# Side-chain changes in a minibinder against a Bacillaceae SLAP domain-containing protein

Target sequence: MQTLQYESAWNKTISQQDRTLVEETFKKAALTADPIQFTPLRIDWNYKRELLVIVIVHNTTESDYTFNQEKLSLKLHDITLAEHTFTIPNLLVKAKTSMPWTFIFPVGSYQENSNIKDGRLEITR

Starting binder, 82 residues: SDAEAARREGRNVIEIIRLAAARNPDDESLQERARIAIEYIEKFVEDNRGQTFEAVIQGIYRIAYGAILGNEDFYDALRAYQ

A model of the two together, with the target as the first chain:
Amino acid sequence: MQTLQYESAWNKTISQQDRTLVEETFKKAALTADPIQFTPLRIDWNYKRELLVIVIVHNTTESDYTFNQEKLSLKLHDITLAEHTFTIPNLLVKAKTSMPWTFIFPVGSYQENSNIKDGRLEITR
Amino acid sequence: SDAEAARREGRNVIEIIRLAAARNPDDESLQERARIAIEYIEKFVEDNRGQTFEAVIQGIYRIAYGAILGNEDFYDALRAYQ
């Protein structure tokens, strides 16, 4: 059974309102058979104009997963709005586990597009 | 170095958290969550000083968002920080 988990920092710091948002988003996610998939929470920018893509990461497999040279694309229909290769050794997504995470797309890796907040993240092979 | 860059980014994000919290001085839950997030960011940067900057920055922003995910003052400060 797929479970929602937070790493320890989030468990200590997340407000009840935000916890409810994440839990409701997780419950409404229509998960597919894809082994690693994402549900959006928020897209925004930081002061350096990097694109922040905040999602729930779902590992639907029986094995723990880490991001090692994994290419991710932010897409809207058939348009690739952002693309970047991630290696994140401090992110372990346990078997059958969903957890929130932020992916940071550097300047130059995304298109300036008024609809970028409607984009959806996926692994690109 | 990547460790120096990560420490600098951690300090910047901590300052942004402080700016957002200062706009809501009577929100005791936010003040406490901000304090805890700052402590976690400081510890995370030091515990991961052997990692690349890109790997550490992912963790820094994850910790920040855990504390203030729905706080619009945080995102305003984050975009505007000098």

The target was a SLAP domain-containing protein from Bacillaceae, or possibly one domain of it. Binder helix 3 lay across the target's strands, near Leu52, Ile54, Trp101 and Ile104, and reached target Trp10. Binder helix 2 ran beside target Ala9, Lys12 and Thr13, while helices 1 and 4 met the target stretch from Arg42 to Lys48.

None of these binders was made or assayed; all structures and binding effects were computed. Each mutant was compared with the template, meaning the best design up to that point.

## Helix 3 and the adjoining helix 2

Next to the starting template, the Tyr61Arg mutant was predicted to bind the target worse. In binder helix 3, Tyr61 had hydrogen-bonded to target Asn46 and rested against Asn46, Leu52 and Ile104. Arginine kept only the Ile104 contact, and its new salt bridge to target Glu50 came with a nearby like charge, target Lys48. Several contacts elsewhere also shifted. The ion pair apparently did not repay the lost aromatic packing.

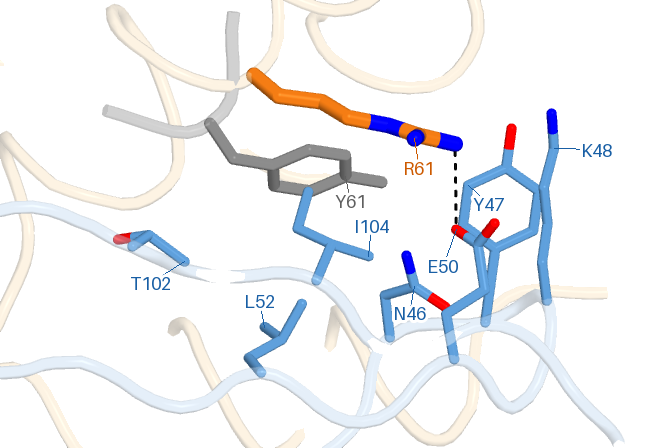
Tyr61Arg among target Asn46, Lys48, Glu50, Leu52 and Ile104, with the old side chain gray, the new one orange and target residues blue. Dashes in these pictures mark polar contacts in a single prediction; the text counts only contacts that most of the models share.

With the binder carrying Tyr40Glu, its predicted affinity held steady. On helix 2, glutamate touched target Ala9 and Lys12 as tyrosine had, and added a salt bridge to the lysine. Such pairs often gain little where water competes for both charges. The template kept Tyr40.

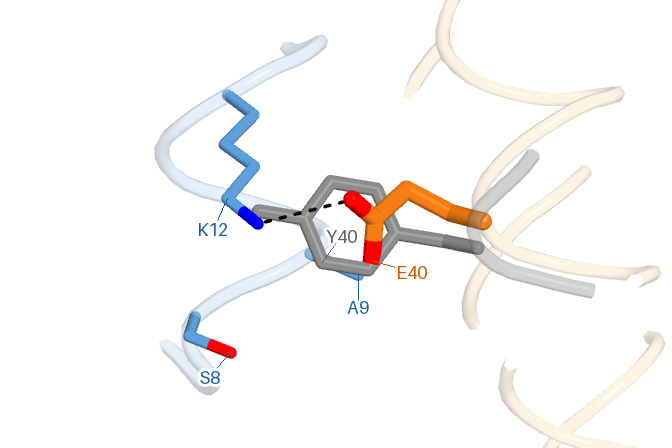
Tyr40Glu beside target Ser8, Ala9 and Lys12.

Arg62Tyr was a predicted improvement on the template. The helix 3 arginine had formed a salt bridge with target Glu7 and lain against Glu7, Trp10 and Trp101. Tyrosine gave up the salt bridge but kept that packing, reached target Pro100 and hydrogen-bonded to the Glu7 backbone. A neutral side chain may have suited these tryptophan-lined surroundings better than a charged one. This mutant became the template.

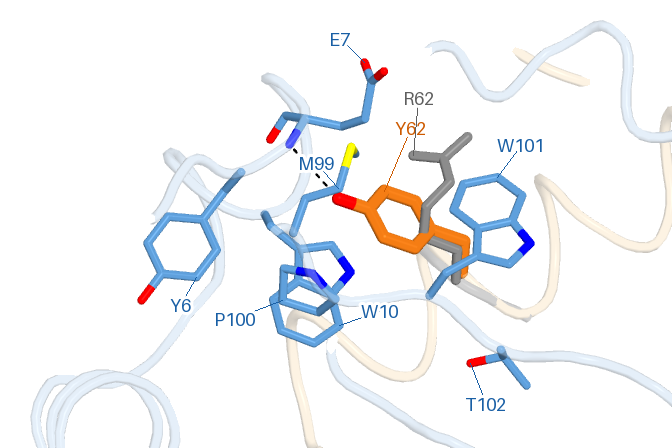
Arg62Tyr with target Glu7, Trp10, Pro100 and Trp101.

When Tyr61Arg was made on the new template, modelled recognition of the target deteriorated sharply. Arginine again traded contacts with target Asn46 and Leu52 for a place near Glu50 and Lys48. This time binder Ile57 and Gln58 also lost their packing against target Ile104, and binder Ala55 parted from target Pro89, which may explain the larger penalty. As in the earlier Tyr61Arg mutant, binder Tyr65 picked up a hydrogen bond to target Asn46, evidently without making up the loss.

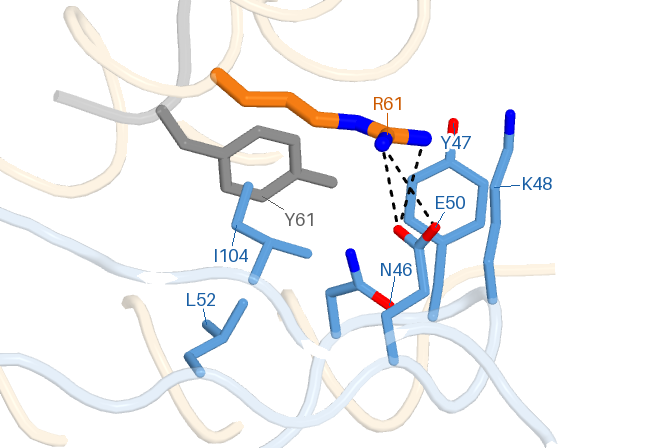
Tyr61Arg with target Asn46, Lys48, Glu50, Leu52 and Ile104.

The Tyr40Lys mutant was predicted to bind about as well as the template. Lysine stayed against target Ala9 but no longer touched Lys12. Contacts from binder Ile63 to target Ala9 and from binder Tyr65 to target Leu52 also lapsed. Neither charge at position 40 had made a clear difference.

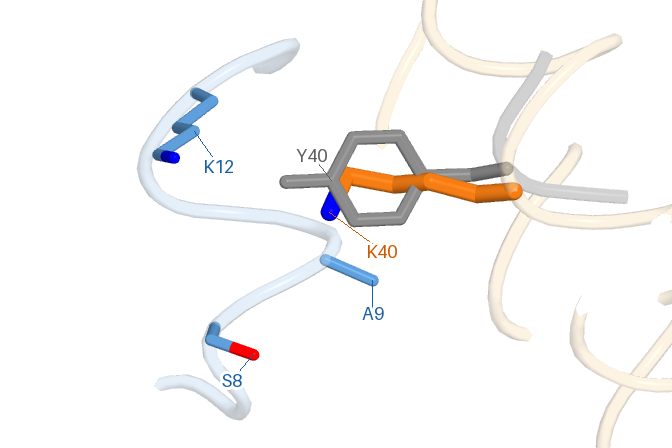
Tyr40Lys near target Ser8, Ala9 and Lys12.

With Ala37Ser in the binder, computed affinity stayed about level. Both side chains at this helix 2 position only grazed target Thr13, and the added hydroxyl found no steady partner on the target. Alanine was retained.

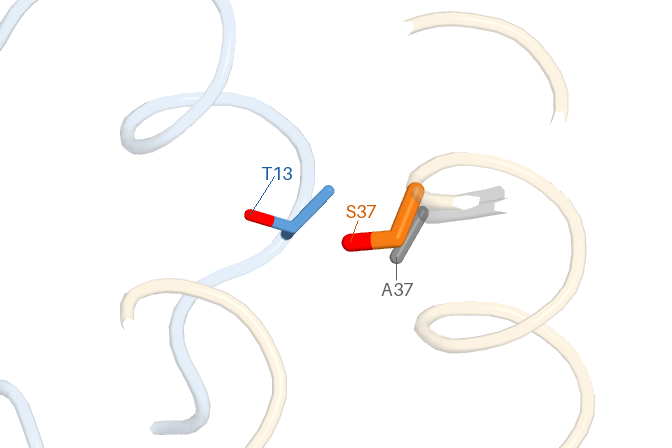
Ala37Ser next to target Thr13.

## Around the target's Tyr47 loop

Glu9Tyr was a large predicted regression from the template. From binder helix 1, Glu9 had leaned on target Tyr47, hydrogen-bonded to it and formed a salt bridge with Lys48. Tyrosine instead hydrogen-bonded to target Asn46 and Glu50 and lay alongside Lys48, while binder Tyr40 gained a hydrogen bond to target Lys12. The new bonds seemed a poor substitute for the charge pairing and the hold on Tyr47.

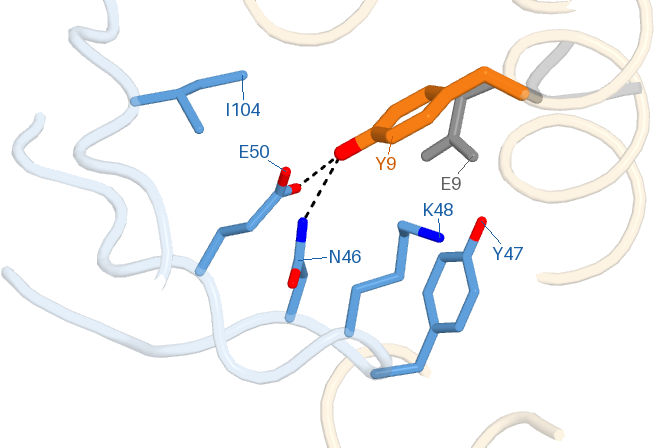
Glu9Tyr with target Asn46, Tyr47, Lys48 and Glu50.

Once Leu78Asn was made, predicted recognition of the target fell steeply. Leu78, in binder helix 4, had nestled against target Trp45 and Asn46, with a hydrogen bond between its backbone and that of Tyr47. Asparagine preserved that bond and added another to the same backbone, but lost Trp45, and binder Tyr65 left target Thr102. A likely cost was stripping water from a polar amide in a place suited to a hydrophobic side chain.

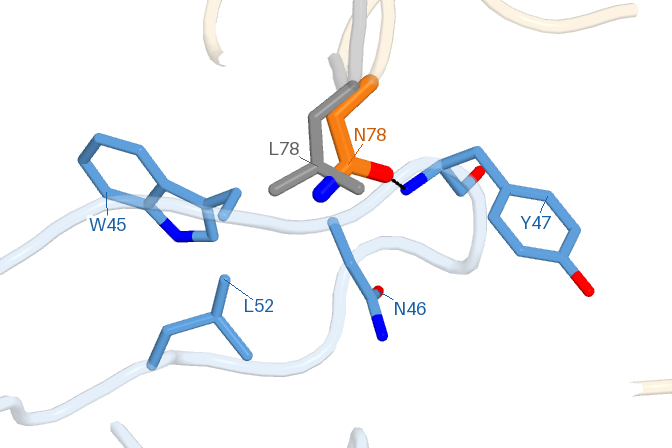
Leu78Asn with target Trp45, Asn46, Tyr47 and Leu52.

## Helix 3 along the target's strands

Next to the template, the Tyr62Asn mutant was predicted to bind better. Asparagine gave up the ring's packing against target Glu7, Trp10 and Pro100, but kept the Trp101 contact and the backbone hydrogen bond to Trp10. Its amide also hydrogen-bonded to the Glu7 and Trp10 side chains. The order of arginine, tyrosine and then asparagine suggested that this site rewarded neutral, well-placed hydrogen bonding more than bulk. Asn62 was carried forward.

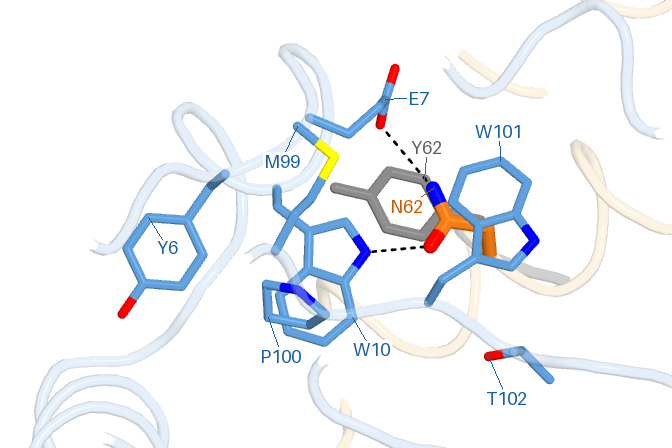
Tyr62Asn with target Glu7, Trp10, Pro100 and Trp101.

When the binder carried Ile57Lys, its expected affinity held steady. Lysine maintained the isoleucine's contact with target Ile104, plausibly through its hydrocarbon stem, and formed a salt bridge with target Glu50. Binder Glu54 meanwhile lost its hydrogen bond to target His84. These changes may have cancelled or simply been small, and Ile57 stayed.

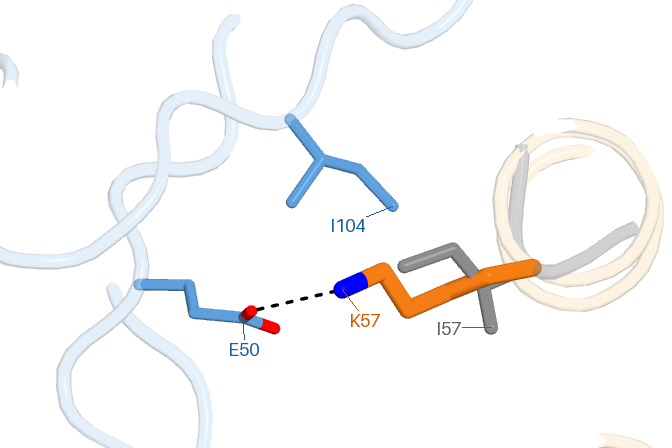
Ile57Lys with target Glu50 and Ile104.

## The binder's tail and helix 2

Tyr81Glu registered as a predicted regression from the template. In the binder's C-terminal loop, Tyr81 had rested against target Tyr47, whereas glutamate made no lasting contact with the target. Binder Leu78 gained a contact with target Leu52, but the lost aromatic pairing probably mattered more.

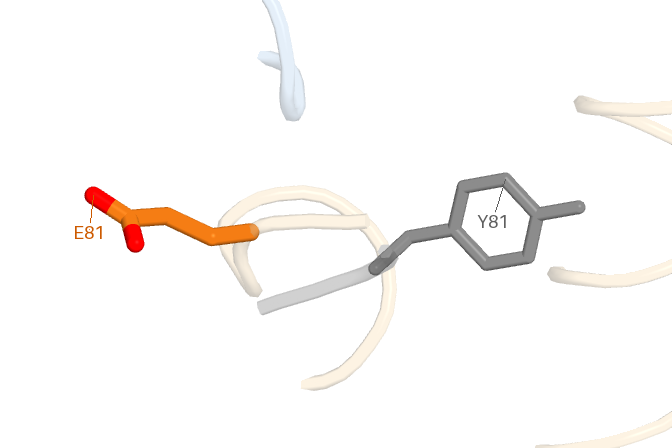
Tyr81Glu, with the old binder laid onto the new pose and no target residue close enough to be drawn.

When Tyr40Glu was made on the Asn62 template, modelled recognition continued essentially unaltered. Glutamate again kept the contacts with target Ala9 and Lys12 and paired with the lysine's charge, to no clear benefit.

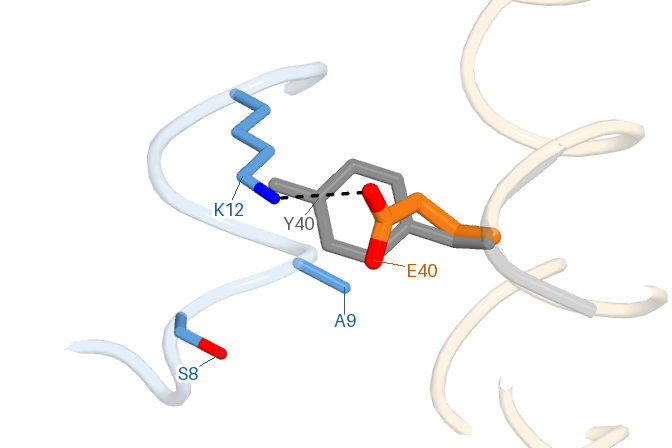
Tyr40Glu alongside target Ser8, Ala9 and Lys12.

## Between target Trp10 and Ile54

Compared with the template, the Tyr65Val mutant was predicted to bind the target better. The helix 3 tyrosine had touched target Leu52, Ile54 and Thr102, while valine settled against Trp10 and Ile54. Helix 4 gained contacts too, from binder Tyr75 to target Ile54 and from binder Arg79 to target Trp45. The smaller hydrophobic side chain may have let that helix seat more closely. Val65 joined the template.

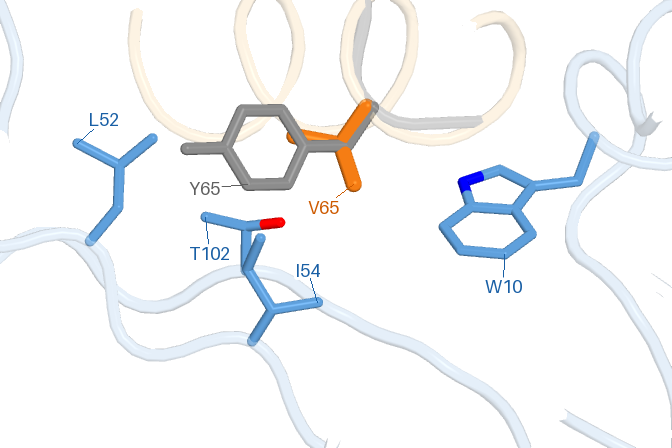
Tyr65Val with target Trp10, Leu52, Ile54 and Thr102.

## Polar contacts of helices 4 and 2

With Glu72Asp in the binder, predicted affinity remained about the same. The shorter acid on helix 4 still formed the salt bridge with target Arg42, so the pairing appeared to tolerate either length. The template kept glutamate.

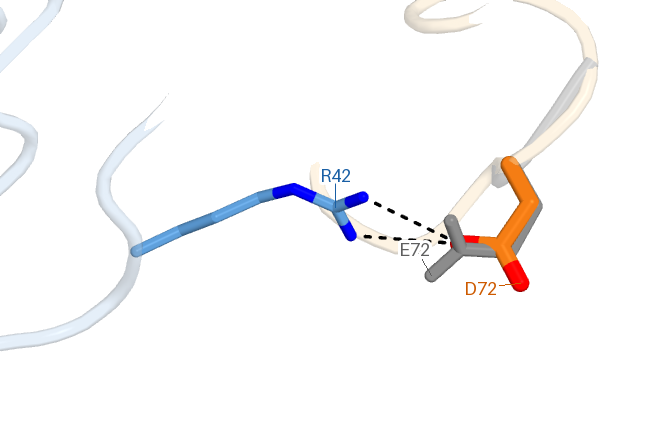
Glu72Asp opposite target Arg42.

Arg79His brought no clear change from the template in computed binding. The helix 4 arginine had formed a salt bridge with target Asp44 and touched Trp45, but sat close to the like charge of target Arg42. Histidine hydrogen-bonded to Asp44, and both it and binder Leu78 were out of contact with Trp45. Relief of repulsion may have offset those losses. The result also suggested that losing Trp45 contact could not alone explain the Leu78Asn penalty.

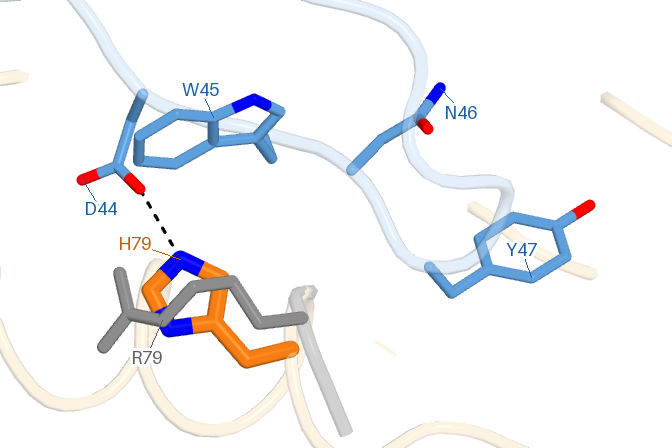
Arg79His with target Asp44, Trp45, Asn46 and Tyr47.

Making Tyr40Glu on the Val65 template left predicted recognition much as it was. The contacts with target Ala9 and Lys12 persisted and the salt bridge to Lys12 reappeared. The mutation was not carried forward.

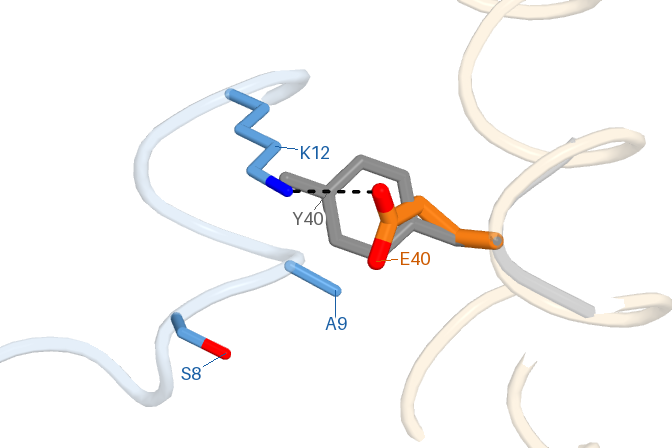
Tyr40Glu with target Ser8, Ala9 and Lys12.

## The whole interface

The best design differed from the start by Arg62Asn and Tyr65Val. It was predicted to bind far better than the starting binder, and its interface was modelled with confidence.

Final binder: SDAEAARREGRNVIEIIRLAAARNPDDESLQERARIAIEYIEKFVEDNRGQTFEAVIQGIYNIAVGAILGNEDFYDALRAYQ

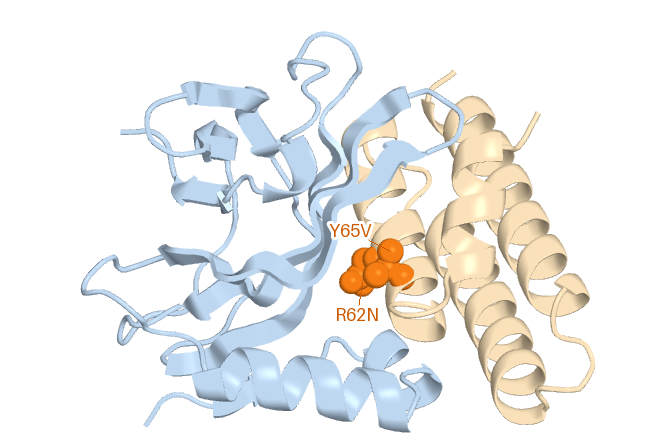
The final complex, with the target pale blue, the binder pale orange and the side chains that differ from the start as orange spheres.

On binder helix 3, the predictions favored a compact, neutral hydrogen-bonding residue at 62, facing target Glu7 and Trp10, and a small hydrophobic one at 65, against target Trp10 and Ile54. At 61 they preferred tyrosine, spanning target Asn46, Leu52 and Ile104. Around the target's Tyr47 loop, they favored an acid at binder position 9, a hydrophobic leucine at 78 and an aromatic ring at 81.

Binder positions 37, 40, 57, 72 and 79 tolerated the substitutions tried, and extra salt bridges from 40 or 57 brought no clear predicted gain. The changes to avoid were arginine at 61, tyrosine at 9, asparagine at 78 and glutamate at 81. Most of these offered a new hydrogen bond or salt bridge, yet the predictions favored keeping the existing fit around target Asn46, Tyr47 and Lys48.